# Fitting a helical minibinder to shikimate kinase

A phenylalanine sits on one of shikimate kinase's helices, an oily ring in a neighborhood rich in charged side chains. The site around it also includes a glycine-rich loop and a patch of leucines, so a binder has several kinds of chemistry to match.

The target: MTDTAEQHICLVGLSGSGKSTVGPILAGRLRLGACVDLDMVIEQRLGSSVSEIFADKGEVAFRQCESEALQEALAGPVAVIATGGGVVLDQTNRILLSRQATVVWLRCSVSDLADRLTDADGSRPLLAGDLEFALHRLAEERNALYSSVSDFVIDVDGLDPQAVSEEVIQALS

The starting minibinder, 69 residues long: PSAEARFSTLLELIMHPAYRIEDVEDVSPADMEALKRMMRRILDIEGREPSDEQIERIVRRILRAFAPR

Here is the predicted structure of the unmutated complex.
């Protein structure tokens, strides 16, 4: 009998790695009640989208709401928890993840993400280099943090969400 | 925070709604205006003056790049 139902399963990784689509699939496959998506919890509490919260209240306010949502999810029934890409920036969050969950890093290639920012027509050099550079810098900082908290790493490049969920279940067994 | 940090934050913000959008044309007006305001703040700090139309095209390109296939 697998013991995955005895501990929360937290998905971490860069935005775009599939956490929000893999999470519900995984919860169903593991017979856990629901996937708790922290960004959706924050949006429901504040009545605003993540984009609006950042724009109107700023990053510090968002990160505080994010930490509160994580703590509440971890205090609740065992679940699959889909986290935002920046949840690992806070040291207290990293400690909670390491102590209270099985952490799965859904790792996507930085070069694949960067390629998505470059149009086939190459039309906007003013910002394309800046955005690609920023993506590499963001990944460099965050991948080290994801590595520091994760129990398992699943490379998601080229896999659909069902295949990713199968890889996660294999790692957990 | 550095310009790199601001661009990194902006990318994260844009990637959040992009992942949940099946079609870039379905992004809510409120989300689009929030993203444009953030982009304009960053570009103003960098001394760049793109038009509102240019900003919206950049935001939509990023959303499209990160939308599900």

All structures and binding changes described here were computed, and none was checked by experiment. Each mutant was made from the running best, and its mutations were carried forward only if it ranked higher.

## 1. Leu35→Ser

Leu35→Ser yielded a binder predicted to grip the target less firmly than the starting design. Leu35, in the binder's second helix, had rested against the target's Ser51. A small polar serine probably gave up that packing, although the mutant could not be placed on the target with confidence.

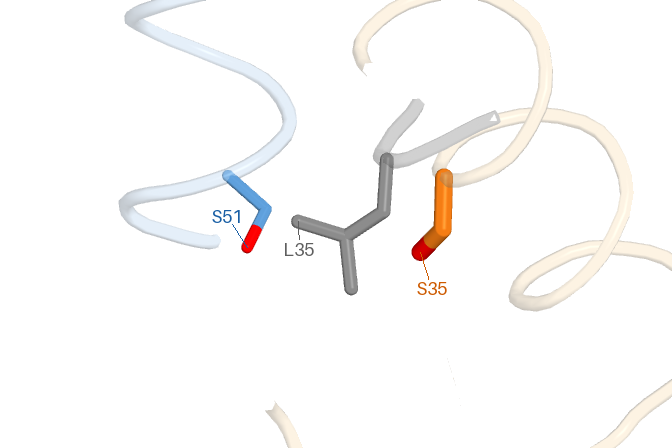
Leu35→Ser laid onto the earlier pose beside the target's Ser51, with the old side chain gray, the new one orange and the target blue. Here and below, any dashes link polar atoms that lie close in one sampled model; the text follows the consensus of the predictions, so the two can differ.

## 2. Phe7→Leu and Tyr19→Glu

Taken together, Phe7→Leu and Tyr19→Glu were predicted to tighten binding, and this mutant became the running best. Both positions lie in the first helix. Leu7 kept the phenylalanine's contacts with the target's Asp130 and Leu131, and exchanged Leu127 for Ala134.

Tyr19 had leaned on the target's Ser20, whereas Glu19 hydrogen-bonded to the backbone of Gly16 and Gly18. The binder's Arg20 also gained a hydrogen bond to the target's Ser20. Backbone NH groups in glycine-rich loops often cradle negative charges, which may favor glutamate here, but neither mutation was tested alone.

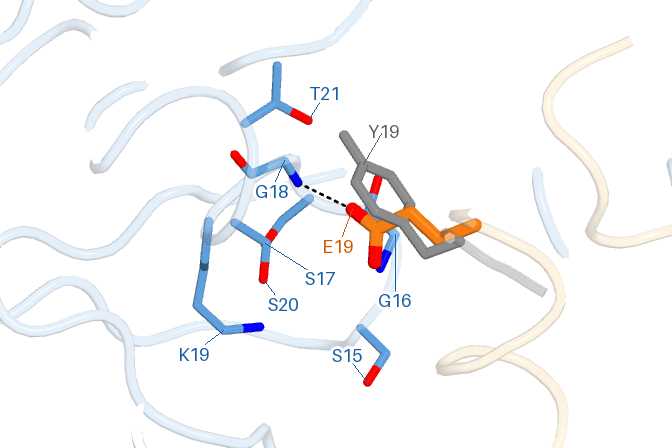
Tyr19→Glu beside the target's Ser15 through Thr21.

## 3. Arg48→Pro

Under Arg48→Pro, modelled binding was worse. This loop arginine had only grazed the target's Leu126, Leu127 and Asp130, and proline made no lasting contact. Elsewhere, the binder's Arg20 lost its links to the target's Ser20 and Asp37. Proline restricts the backbone, so a reshaped loop may have shifted the helices.

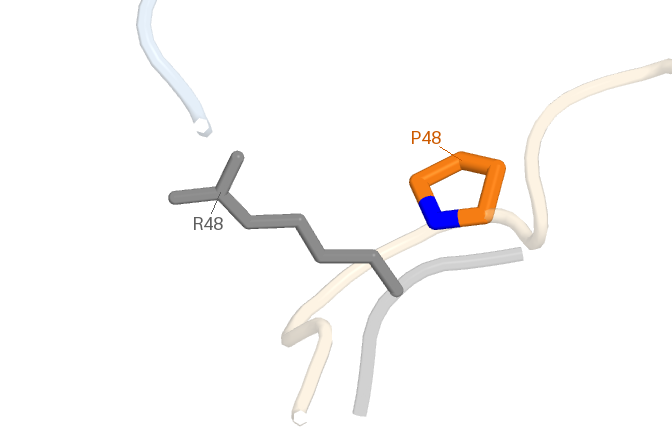
Arg48→Pro with the old binder laid onto the new pose and no target residue near enough to draw.

## 4. Ser8→Glu and Leu13→Gln

Predicted affinity went down with Ser8→Glu and Leu13→Gln, both in the first helix. Position 8 traded a hydrogen bond to the backbone of the target's Ala134 for a salt bridge with Arg137. Gln13 stayed against the target's Phe54 and also reached Glu59, while the binder's Glu12 lost its salt bridge to the target's Arg63. The new contacts apparently did not repay the losses, though either mutation could have been responsible.

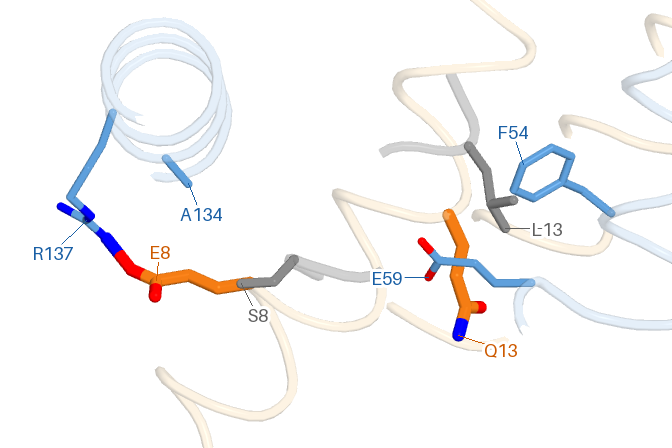
Ser8→Glu and Leu13→Gln near the target's Phe54, Glu59, Ala134 and Arg137, with the old binder laid onto the new pose.

## 5. Glu12→Trp

Set against the running best, Glu12→Trp fell far behind in predicted binding. From the first helix, Glu12 had formed salt bridges with the target's Arg63 and Arg142 and a hydrogen bond to the Gly86 backbone. No reliable arrangement emerged for the mutant. A bulky, neutral ring is probably a poor match for a space flanked by positive charges.

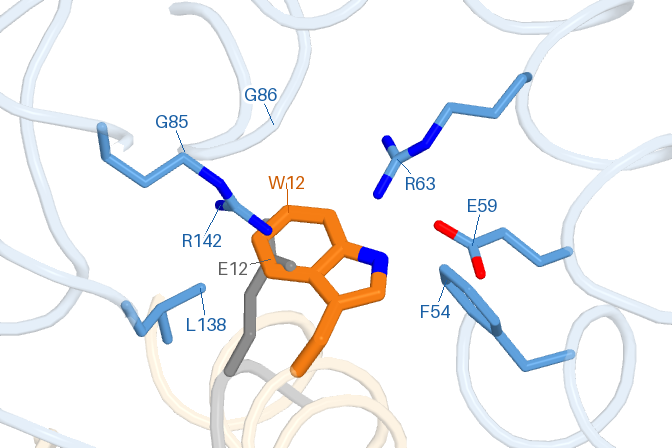
Glu12→Trp among target residues including Arg63, Gly86 and Arg142.

## 6. Leu13→Trp

Leu13→Trp produced a binder expected to hold the target less firmly. Like leucine, tryptophan lay against the target's Phe54. However, the binder's His16 lost its packing against the target's Asp39, and Arg20 lost its bonds to the target's Ser20 and Asp37. The larger ring may have displaced its neighbors, at a cost that a new salt bridge from Glu19 to the target's Lys19 did not cover.

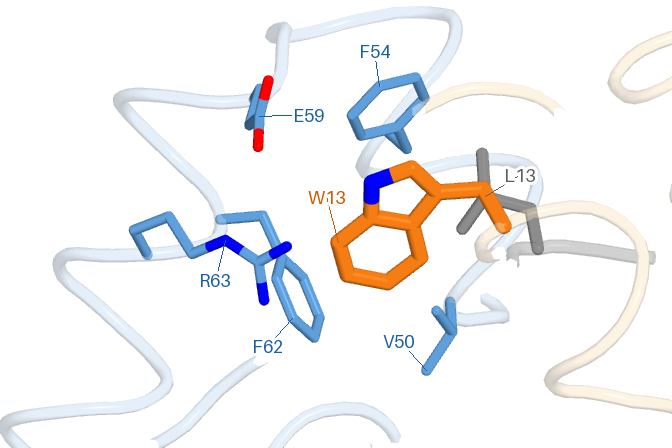
Leu13→Trp beside the target's Val50, Phe54, Glu59, Phe62 and Arg63.

## 7. Leu11→Ser

Taken alone, Leu11→Ser was predicted to loosen binding. Leu11, in the first helix, had nestled among the target's Leu131, Ala134 and Leu135. The mutant's position on the target was uncertain, but serine is likely too small and polar to cover this greasy patch.

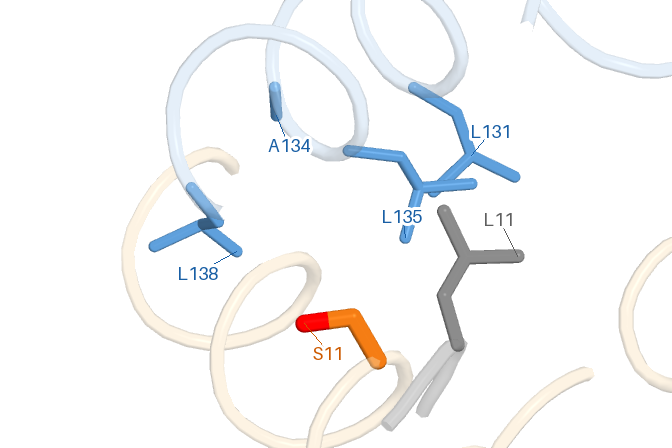
Leu11→Ser facing the target's Leu131, Ala134, Leu135 and Leu138.

## 8. Glu12→Met and Phe66→Trp

With Glu12→Met and Phe66→Trp, computed binding was far worse. Methionine removed the charge that had paired with the target's Arg63 and Arg142. Tryptophan enlarged a third-helix ring that had sat against the target's Leu113 and Leu117. The complex could not be modelled confidently. Losing the charge is a plausible cause, given Glu12→Trp, but the two effects could not be separated.

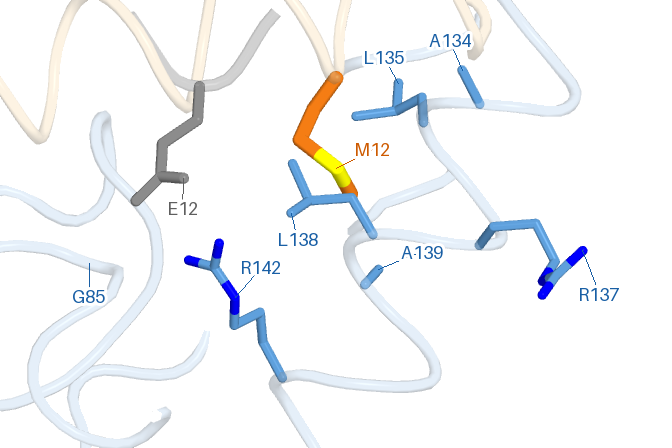
Glu12→Met laid onto the earlier pose, near target residues including Gly85, Leu138 and Arg142.

## 9. Ala65→Trp

Predicted affinity dropped for Ala65→Trp. This third-helix alanine had touched the target's Arg116 and Leu117, and tryptophan added Leu113 and Leu135. Yet the binder's Phe66 lost the target's Leu117, and its Met38 and Arg20 also lost contacts. The big side chain seems to have gained ground at the expense of the wider interface.

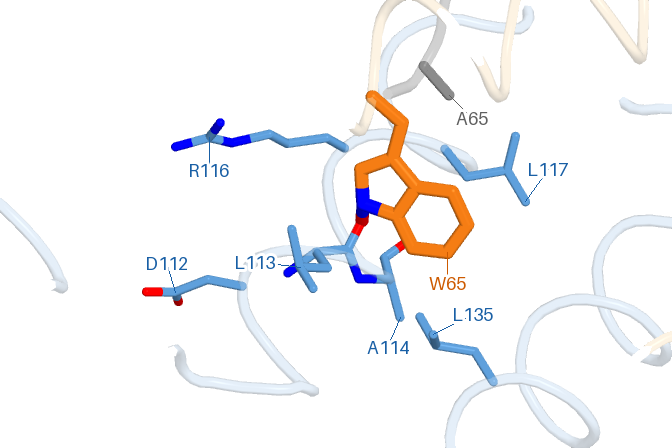
Ala65→Trp among target residues including Leu113, Arg116, Leu117 and Leu135.

## 10. Met15→His

Met15→His underperformed the running best by a wide margin in the predictions. Met15, in the first helix, had lain against the target's Ser15, and the mutant found no dependable placement. A flexible methionine may fit along this loop where a rigid, more polar ring cannot, though that contact hardly explains so large a loss.

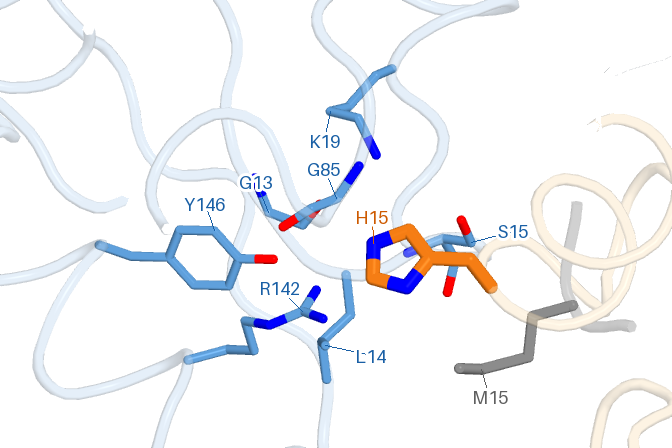
Met15→His laid onto the earlier pose, near target residues including Leu14, Ser15 and Arg142.

## 11. Pro17→Ala

Pro17→Ala gave a binder predicted to grip the target far more firmly, and it became the running best. Proline had just brushed the target's Ser51, and alanine made no consistent contact in this model. The binder's Met15 gained packing against the target's Leu135, while its Arg20 and Arg41 lost hydrogen bonds.

Those contacts do not explain the gain. A likelier reason lies within the binder: proline lacks the backbone NH that helical hydrogen bonding needs, so alanine may have steadied the first helix.

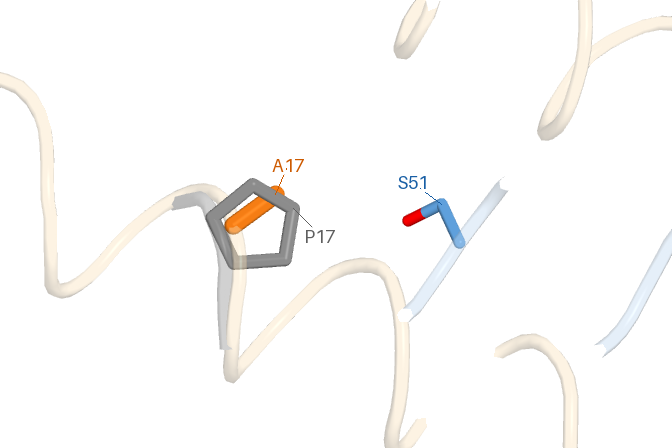
Pro17→Ala beside the target's Ser51.

## 12. Leu7→Gly and Glu12→Asp

The mutant combining Leu7→Gly and Glu12→Asp was expected to bind less tightly than the running best. Glycine gave up leucine's contacts with the target's Asp130, Leu131 and Ala134. Asp12 kept the salt bridges to the target's Arg63 and Arg142 and touched Leu138. Lost packing and a floppier helix at position 7 could account for the result, but the shorter acid may also have contributed.

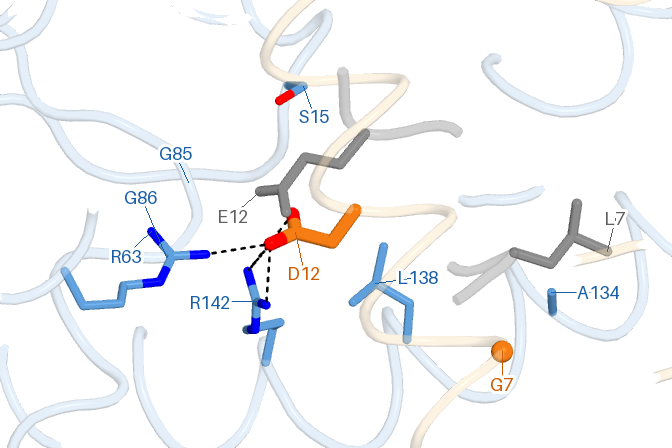
Leu7→Gly and Glu12→Asp with target residues including Arg63, Ala134, Leu138 and Arg142.

## 13. Leu13→Asp

Under Leu13→Asp, modelled binding was better, and the mutation was carried forward. Aspartate stayed against the target's Phe54 and added a salt bridge to Arg63, despite the like charge of nearby Glu59. The binder's Glu12 let go of that arginine and hydrogen-bonded to the side chain and backbone of the target's Ser15. A short acid at position 13 may satisfy the arginine and free its neighbor, something neutral glutamine and tryptophan were less equipped to do.

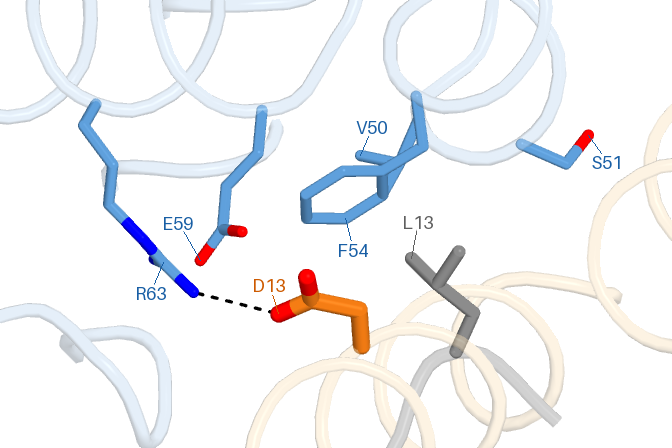
Leu13→Asp with the target's Val50, Ser51, Phe54, Glu59 and Arg63.

## 14. His16→Asn

Predicted affinity fell sharply with His16→Asn. This first-helix histidine had hydrogen-bonded to the target's Asp39, pressed against Asp39 and Phe62, and reached Ser15 through its own backbone. Asparagine merely touched the target's Phe54, and the binder's Ser8 lost its hydrogen bond to the target's Ala134. The ring apparently offered a combination of reach, polarity and packing that the smaller amide lacked.

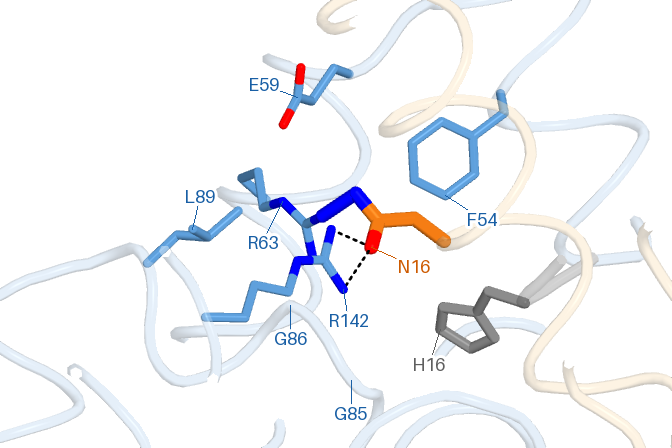
His16→Asn near target residues including Phe54, Glu59 and Arg63.

## 15. Arg48→Leu

Arg48→Leu trailed the running best in computed binding. In the current design, the loop arginine hydrogen-bonded to the backbone of the target's Pro125. Leucine instead settled against the target's Leu127, as did the binder's Leu43. Since proline had also fared worse, this position may prefer a long polar side chain.

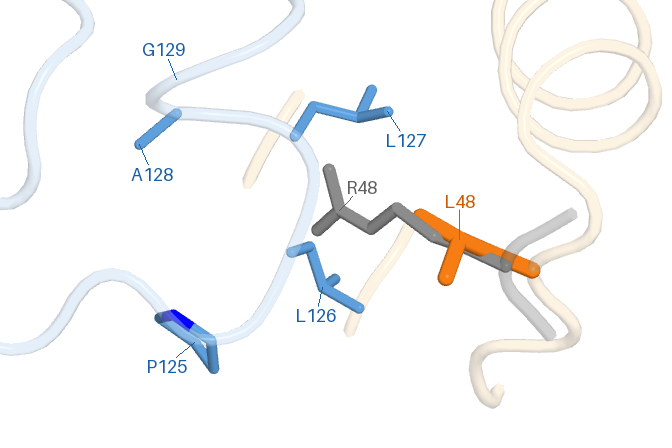
Arg48→Leu alongside the target's Pro125 through Gly129.

## 16. Glu12→Thr

Glu12→Thr yielded a binder with a far weaker predicted grip. Glutamate had hydrogen-bonded to the target's Ser15 and lain along Leu138 and Arg142, while threonine only skimmed the latter two. The binder's Ser8 and Met15 lost contacts as well. Short, branched and uncharged, threonine probably could not span the space that glutamate filled.

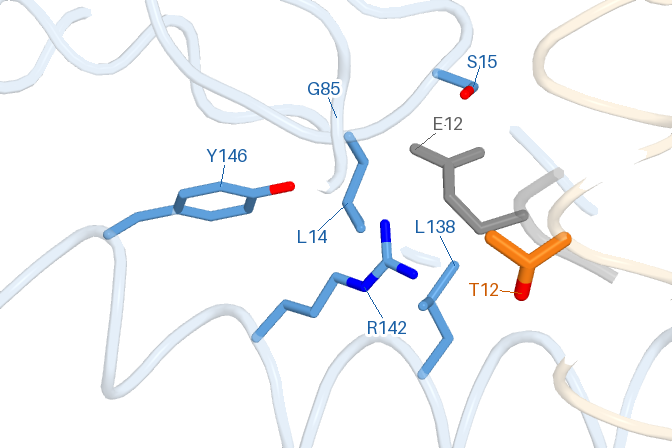
Glu12→Thr among target residues including Ser15, Leu138 and Arg142.

## 17. Ile58→Met

On its own, Ile58→Met left predicted binding about the same, so isoleucine stayed. Ile58, in the third helix, had touched the target's Leu126, whereas methionine made no persistent contact. That packing may therefore contribute little.

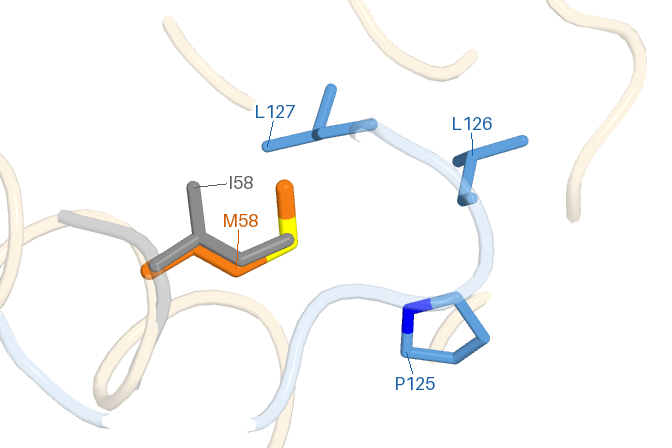
Ile58→Met beside the target's Pro125, Leu126 and Leu127.

## The overall best

The best design was mutant 13, carrying Phe7→Leu, Leu13→Asp, Pro17→Ala and Tyr19→Glu, all in the first helix. Its predicted binding was far better than that of the start, and its interface was modelled with confidence.

Its sequence: PSAEARLSTLLEDIMHAAERIEDVEDVSPADMEALKRMMRRILDIEGREPSDEQIERIVRRILRAFAPR

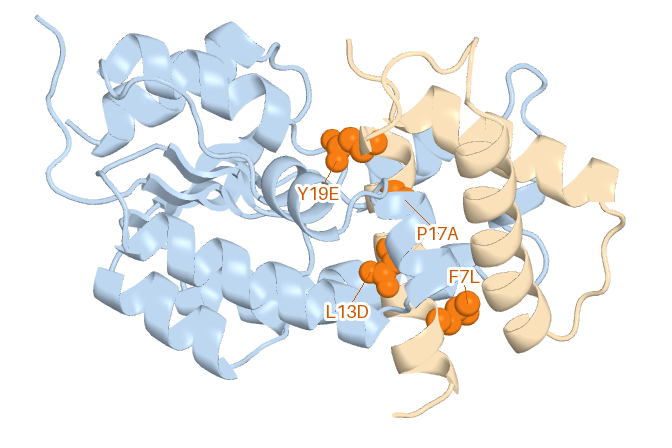
The whole final complex, with the target pale blue, the binder pale orange and the side chains that differ from the start as orange spheres.

## What this target wants from a binder

The predictions favored an interface carried by the first helix, with a polar center. Glu12 reached the target's Ser15 and Arg142, and every mutant without an acid there fared far worse. His16, against the target's Asp39 and Phe62, and flexible Met15, against its Ser15, were similarly sensitive to the replacements tried. Position 13 did best with a short acid facing the target's Arg63. Position 17 strongly preferred helix-friendly alanine to proline, and in the final model it rested against the target's Val50 and Ser51.

Around that center, the predictions favored leucine at position 11 for the target's Leu131, Ala134 and Leu135, leucine at 35 for its Ser51, and arginine at 48 for the backbone of its Pro125. Leucine at 7 and glutamate at 19, the latter beside the glycine-rich loop, were supported only as a pair.

The predictions argued against proline at positions 17 and 48, serine in place of the packing leucines, and tryptophan at 12, 13 or 65. Extra bulk brought no predicted benefit here, and the favored side chains were those that matched the local charge and shape while keeping the helix intact.